# Side-chain swaps in a minibinder for an Acidovorax DUF3703 protein

A phenylalanine in a loop is the only aromatic residue in this site on the DUF3703 domain-containing protein from Acidovorax. Elsewhere in the site, helices and loops mix small nonpolar side chains with arginines and acidic residues. All structures and outcomes here are computed rather than measured, so read every effect on binding as a prediction.

Target sequence: MNKLSDPRSATTFDPVVFERLLARYEALPETDAEAKWLTLEAAHVVGQSRFTPHWRTHVAMLQLALATKNGPEFAGQLLRLALVPLGHLLKRLPLGNPGRANVSAFEPMSVRADIAELIAATRLAS

Starting minibinder, 92 residues: MTKEEAREKTKDIREKYAEEFIKKALKIDPNVTIDVGGDVIPNKDSDDDDGYILWQWVTALPPDDDDPDVLHIIININDDGITDIKLRYRYR

Predicted complex (target, then binder):
Amino acid sequence: MNKLSDPRSATTFDPVVFERLLARYEALPETDAEAKWLTLEAAHVVGQSRFTPHWRTHVAMLQLALATKNGPEFAGQLLRLALVPLGHLLKRLPLGNPGRANVSAFEPMSVRADIAELIAATRLAS
Amino acid sequence: MTKEEAREKTKDIREKYAEEFIKKALKIDPNVTIDVGGDVIPNKDSDDDDGYILWQWVTALPPDDDDPDVLHIIININDDGITDIKLRYRYR
Repeated sequence: MNKLSDPRSATTFDPVVFERLLARYEALPETDAEAKWLTLEAAHVVGQSRFTPHWRTHVAMLQLALATKNGPEFAGQLLRLALVPLGHLLKRLPLGNPGRANVSAFEPMSVRADIAELIAATRLAS
Repeated sequence: MTKEEAREKTKDIREKYAEEFIKKALKIDPNVTIDVGGDVIPNKDSDDDDGYILWQWVTALPPDDDDPDVLHIIININDDGITDIKLRYRYR
């Protein structure tokens, strides 16, 4: 099993990596929406096991959807914000899930290769 | 402008804010673990400009918590000099 794509390798919460990802998101130019989404998807994978990081990531996704005028994504992120407390209460946290509106909110999945590479690079950054 | 020049021209400002944050964090809890890092990336919002974004983070993580205090420094710079400085603080 490829360790970078294994959702279990991303299940231990690393608060430093999570904050590095959010810092990267804030630093990226507003016009680089693809990189901003990749970064938030990585933050969701890293942070979904803890309530506050999970919530913060979806707030950021909501804000990005609004800034890029992506109505379907915005609506999906509103739903996901409502589901964060429910998912933690029911302990149904979908390992490896990028948190985007175009995937099921509760479906575990392999971590996408580009997400896994960003997480690994972020862990190694000094 | 090169990445190296951008790093050098922003160094004193970045270190000043980072040192202030670290001193305050260690005064509150001397057992925190400090993490410092960052990168220089091209500013894609610049038209033909050789602008850069210098981003640096500083985190202070207590041993009994996994919600660090954070300072994030974002500096835009181009051939005209520093054009923007953003400081974002998050305390737990």

Each variant is made from the best design so far and compared with it.

## Variant 1: R90D

Binder R90, on strand 4, rests against target R56, although both are positive. Does a swap to aspartate leave binding increased, decreased or unchanged?

Result: Decreased, by prediction. No reliable bound arrangement emerges. An opposite charge looks attractive, but aspartate may be too short to replace arginine's packing.

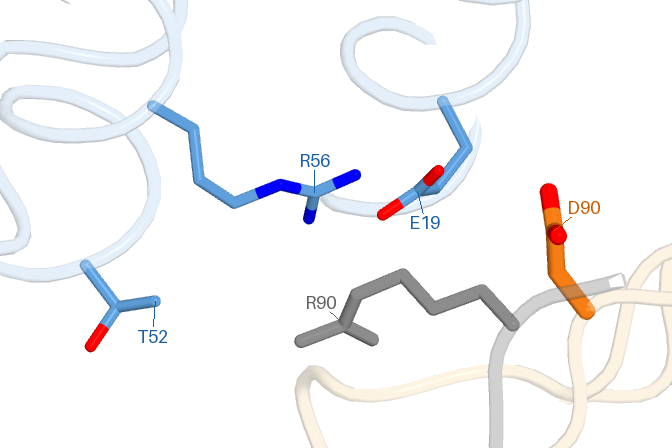
R90D near target E19, T52 and R56, with the old side chain gray, the new one orange and target residues blue. Dashes in these pictures mark polar contacts in a single prediction; the description keeps to bonds found in a majority of the models.

## Variant 2: G38R and N43R

Binder G38, on strand 1, has no lasting target contact, and loop residue N43 only grazes target P29. If we make both arginine, do we lose affinity?

Result: Yes, predicted affinity falls. The binder's placement becomes uncertain. The original contacts do not explain the loss, and neither swap can be singled out.

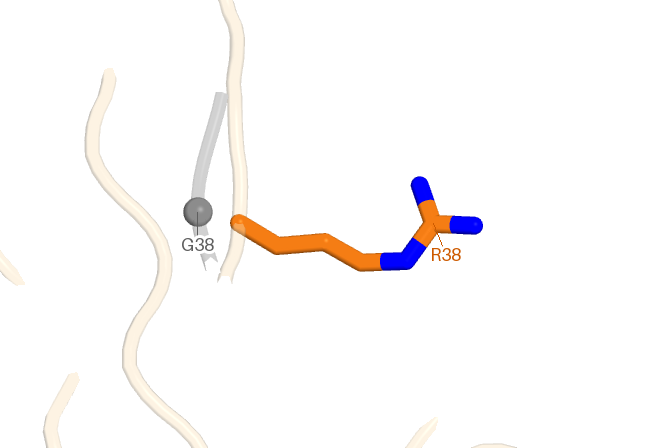
G38R, with no target residue near enough to be drawn.

## Variant 3: R90K

Lysine keeps the positive charge that binder R90 holds against target R56. Could this swap weaken the interaction?

Result: Unlikely; predicted binding stays similar. K90 still lies against target R56 and also meets target E19, suggesting that either long, basic side chain serves. The starting design remains the best so far.

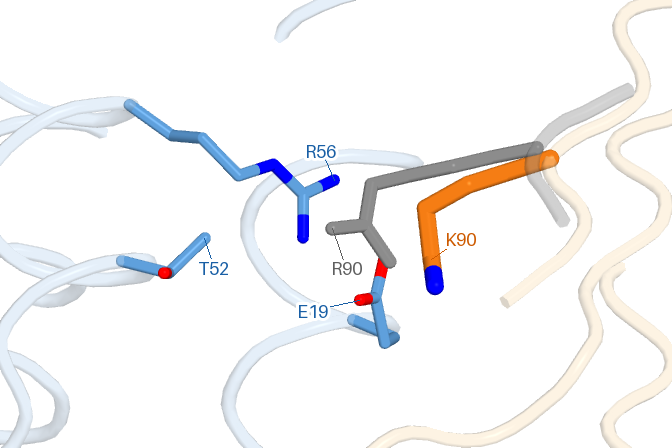
R90K beside target E19, T52 and R56.

## Variant 4: R90V

Valine puts a short, uncharged branch where binder R90 meets target R56. Should this swap be avoided?

Result: Yes, modelled binding drops, with no dependable fit. Both valine and aspartate remove the like-charge pairing yet fare worse, so a long, basic side chain seems worth any repulsion.

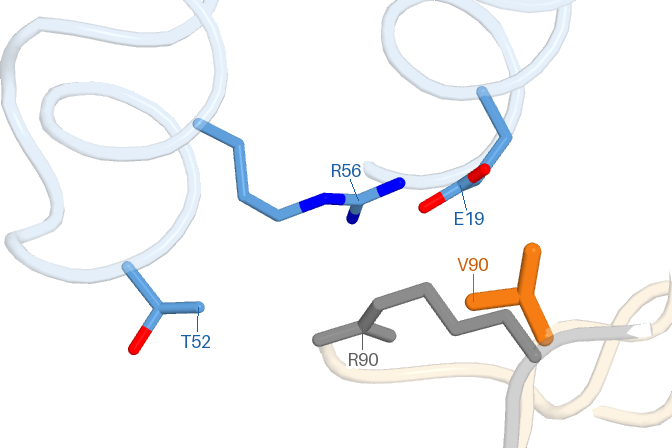
R90V with target E19, T52 and R56.

## Variant 5: P68R

Binder P68 sits in a loop against target P15 and E19. With arginine here, is binding increased, decreased or unchanged?

Result: Decreased, according to the prediction, and the bound position is unresolved. Arginine could in principle pair with target E19, but proline's compact, loop-stiffening ring probably suits this spot better.

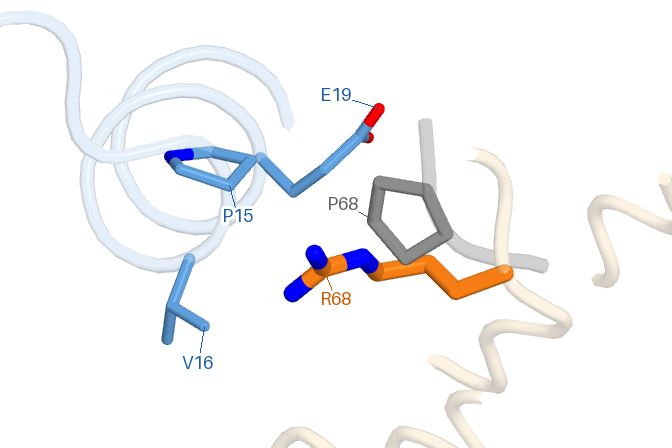
P68R near target P15, V16 and E19.

## Variant 6: D35S and I53V

Binder D35, on strand 1, touches target V16 and forms a salt bridge with target R20. Binder I53, on strand 2, leans on target P29. If we swap them to serine and valine, do we lose affinity?

Result: Yes, computed affinity falls, and no convincing complex forms. Serine cannot make a salt bridge and valine offers less nonpolar surface, so either could be responsible.

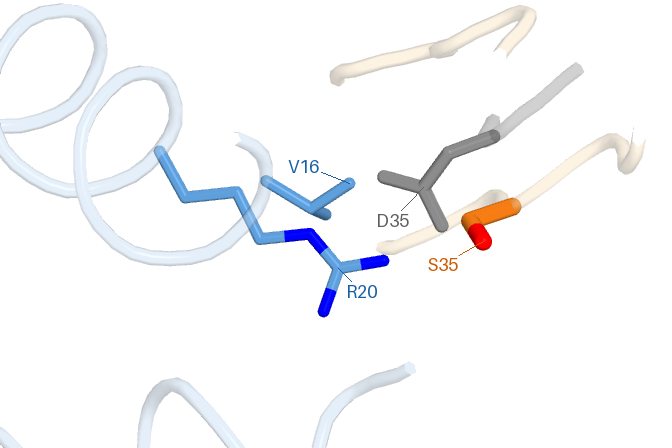
D35S beside target V16 and R20.

## Variant 7: V36I and I53K

Binder V36, on strand 1, makes no consistent target contact, whereas I53 meets target P29. Could isoleucine at 36 and lysine at 53 weaken the interaction?

Result: Yes, they are predicted to weaken it. The binder cannot be placed reliably. A charge beside the nonpolar proline ring is a plausible cause, though V36I may contribute.

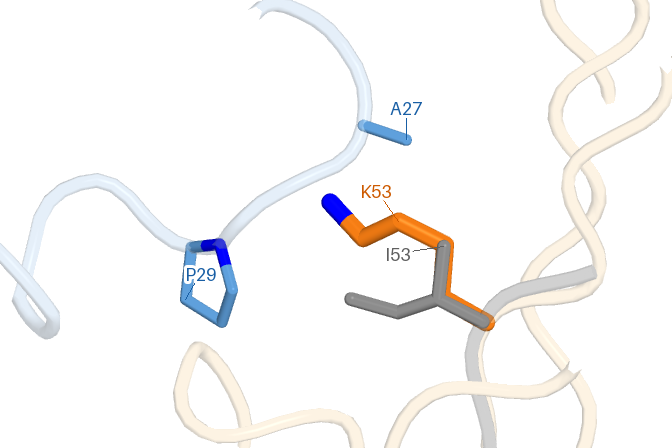
I53K near target A27 and P29.

## Variant 8: G37E and L61Y

Binder G37, on strand 1, has no regular partner on the target, while L61, on strand 2, rests on target P15. Should swapping them to glutamate and tyrosine be avoided?

Result: Yes, predicted binding drops, leaving the new contacts uncertain. Tyrosine may be too bulky for leucine's place, or glutamate may fit poorly where glycine was.

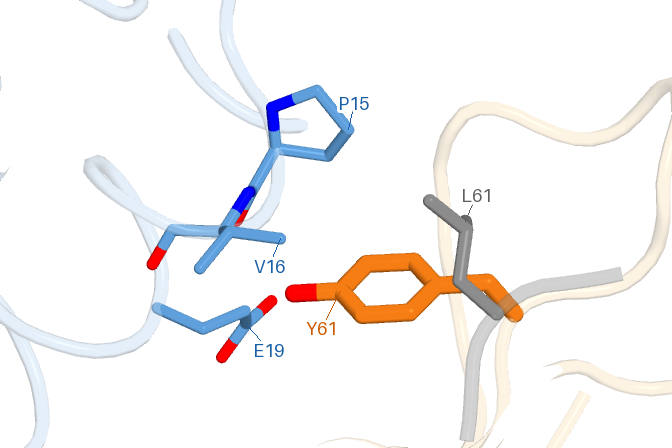
L61Y with target P15, V16 and E19.

## Variant 9: N43S and D66N

In the binder's loops, N43 brushes target P29, while D66 lies against target F13 and P15 and forms a salt bridge with target R50. Do serine at 43 and asparagine at 66 leave binding increased, decreased or unchanged?

Result: Decreased in the model, with no trustworthy bound arrangement. Asparagine has roughly aspartate's shape without its charge, which points to the salt bridge, although N43S cannot be excluded.

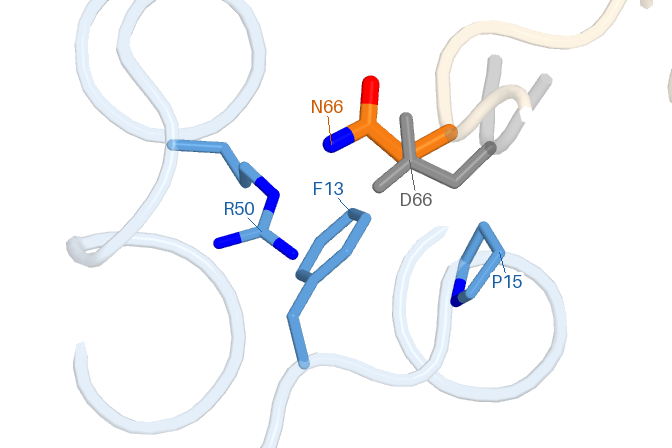
D66N beside target F13, P15 and R50.

## Variant 10: H72I and R88K

Binder H72, on strand 3, lies against target A23 and E26, hydrogen bonding to E26 and to the backbone of A23. Binder R88, on strand 4, hardly reaches E26. If we swap them to isoleucine and lysine, do we lose affinity?

Result: No, we gain a great deal of predicted affinity. I72 keeps the packing on target A23 and E26 without the hydrogen bonds, and K88 forms a salt bridge with E26. The pair may divide the work well, one covering the alanine and the other meeting the charge, but neither can be credited alone. Both swaps are carried forward.

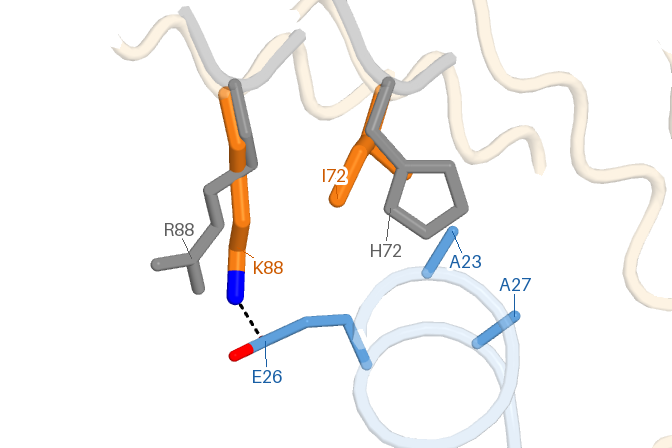
H72I and R88K with target A23, E26 and A27.

## Variant 11: D45G

In the best design so far, binder loop residue D45 touches target T31 and hydrogen bonds to it and to the backbone of target E30. Could glycine here weaken the interaction?

Result: Yes, it is expected to weaken it. G45 offers only a backbone hydrogen bond to target T31, and binder K44 loses its packing against target D32. The aspartate probably helps seat this loop.

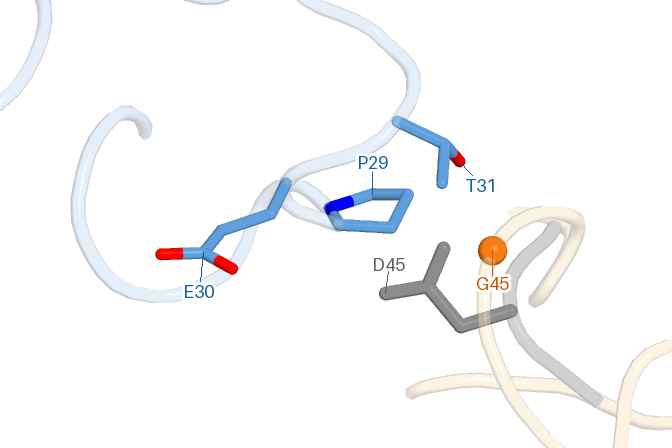
D45G near target P29, E30 and T31.

## Variant 12: D66Y

Tyrosine puts an aromatic ring where binder D66 touches target F13 and P15 and pairs with target R50. Should this swap be avoided?

Result: Yes, predicted binding drops sharply. Y66 lies against target F13 and R50, but the salt bridge and the P15 contact are gone. As the variant containing D66N also suggested, negative charge seems to matter here, and ring packing does not appear to replace it.

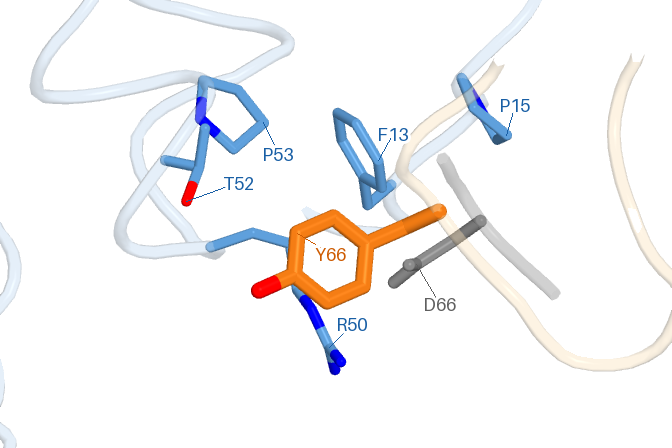
D66Y among target F13, P15, R50, T52 and P53.

## Variant 13: D35L

Binder D35 touches target V16 and pairs with target R20. With nonpolar leucine in its place, is binding increased, decreased or unchanged?

Result: Greatly decreased, by prediction, and the binder finds no settled position. Leucine might suit the valine, but it cannot pair with the arginine. A lost salt bridge would also fit the variant containing D35S.

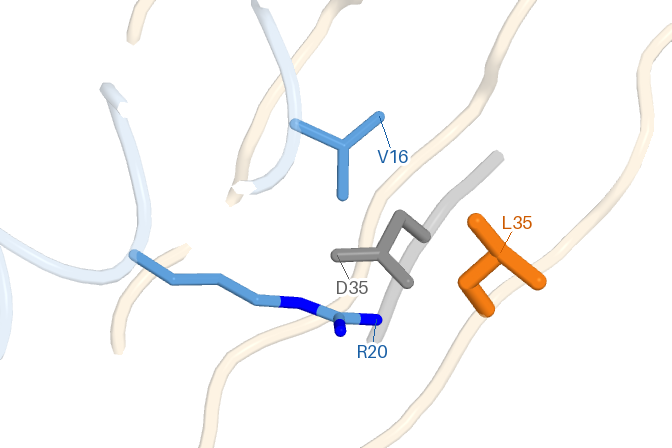
D35L with target V16 and R20.

## Variant 14: D45G and I53T

Binder D45 hydrogen bonds to target E30 and T31, and binder I53 rests on target P29. If we swap them to glycine and threonine, do we lose affinity?

Result: Yes, modelled affinity falls steeply, and the bound geometry is uncertain. D45G alone cost less, so the smaller, more polar threonine probably adds to the damage. Together they may loosen neighbouring holds on the same target loop.

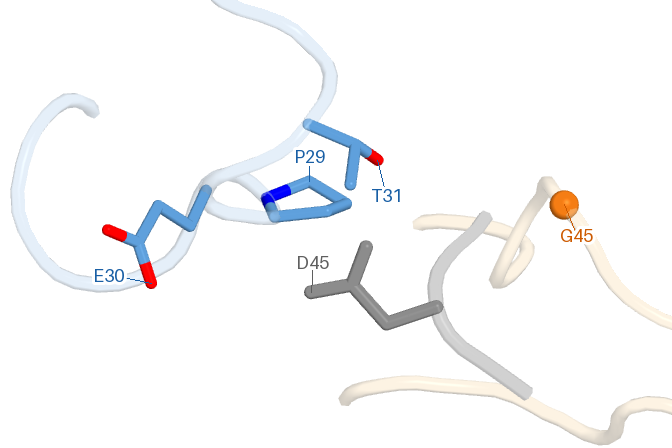
D45G near target P29, E30 and T31, with the variant overlaid on the earlier design's pose.

## Variant 15: W55F

Binder W55, on strand 2, lies across target A23, R24 and A27 on a helix. Could the smaller ring of phenylalanine weaken the interaction?

Result: Unlikely; it is predicted to strengthen it. F55 keeps the same partners, and binder W57 now reaches target A23. A smaller ring may let the strand settle more comfortably against the helix. W55F joins the best design so far.

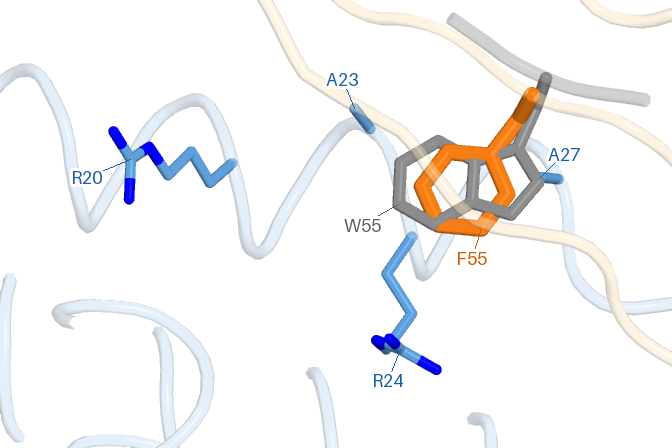
W55F beside target R20, A23, R24 and A27.

## Variant 16: F55S

Serine puts a small, polar group where binder F55 covers target A23, R24 and A27. Should this swap be avoided?

Result: Yes, computed binding drops. S55 only skims target A27, and binder W57 loses a contact with target A125. The alanine patch apparently still needs a sizeable nonpolar cover, so F55 stays.

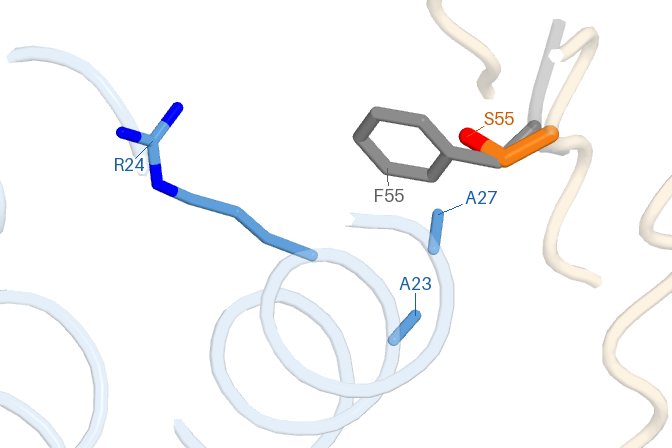
F55S with target A23, R24 and A27.

## Variant 17: W57A

Binder W57, on strand 2, contacts target R20, A23 and A125. Does trimming it to alanine leave binding increased, decreased or unchanged?

Result: Increased, in the prediction, and the swap is kept. A57 touches only target R20, while binder D66 loses contact with target P15 and binder I72 with target E26. These losses do not explain the gain, though the bulky ring may have crowded the interface.

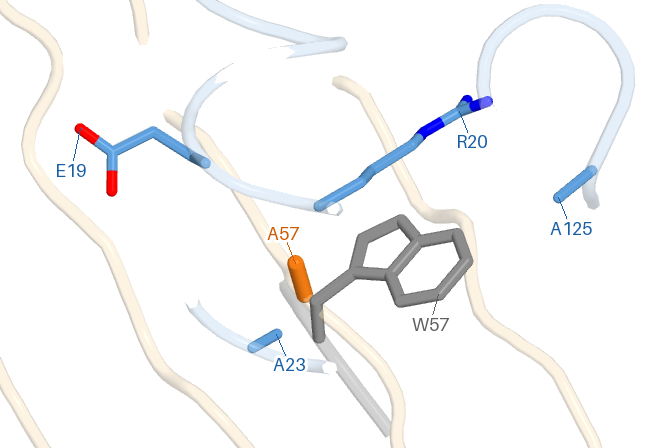
W57A near target E19, R20, A23 and A125.

## What this target wants from a binder

The best design overall carries W55F, W57A, H72I and R88K. It is predicted to bind far better than the start, and its interface is modelled with confidence.

Final sequence: MTKEEAREKTKDIREKYAEEFIKKALKIDPNVTIDVGGDVIPNKDSDDDDGYILFQAVTALPPDDDDPDVLIIIININDDGITDIKLKYRYR

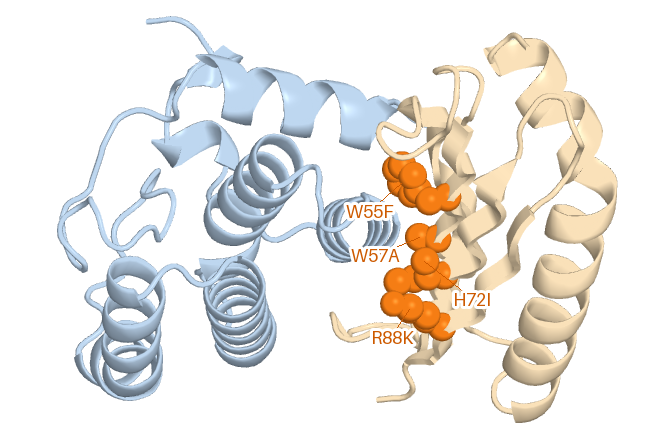
The whole final complex, with the target pale blue, the binder pale orange and the side chains that differ from the start as orange spheres.

The predictions favor a nonpolar centre of moderate bulk: binder F55, I72 and I74 over target A23 and A27, with a small residue at binder position 57. Further packing comes from binder I41 and I53 on target L28 and P29, and from binder L61 and P68 on target P15.

Around that centre, they favor matched charges and hydrogen bonds. Binder D35 pairs with target R20, D66 with target R50, K88 with target E26 and K44 with target D32, while binder D45 hydrogen bonds to target T31. Binder position 90 does best with arginine or lysine among the residues tried, despite nearby target R56.

The predictions argue most strongly against replacing the binder's aspartates at 35 and 66 with uncharged residues. They also disfavor glycine at 45, serine at 55, arginine at 68 and short side chains at 90. Smaller or more polar residues at 53 and tyrosine at 61 deserve caution too, although those were tried only alongside other swaps.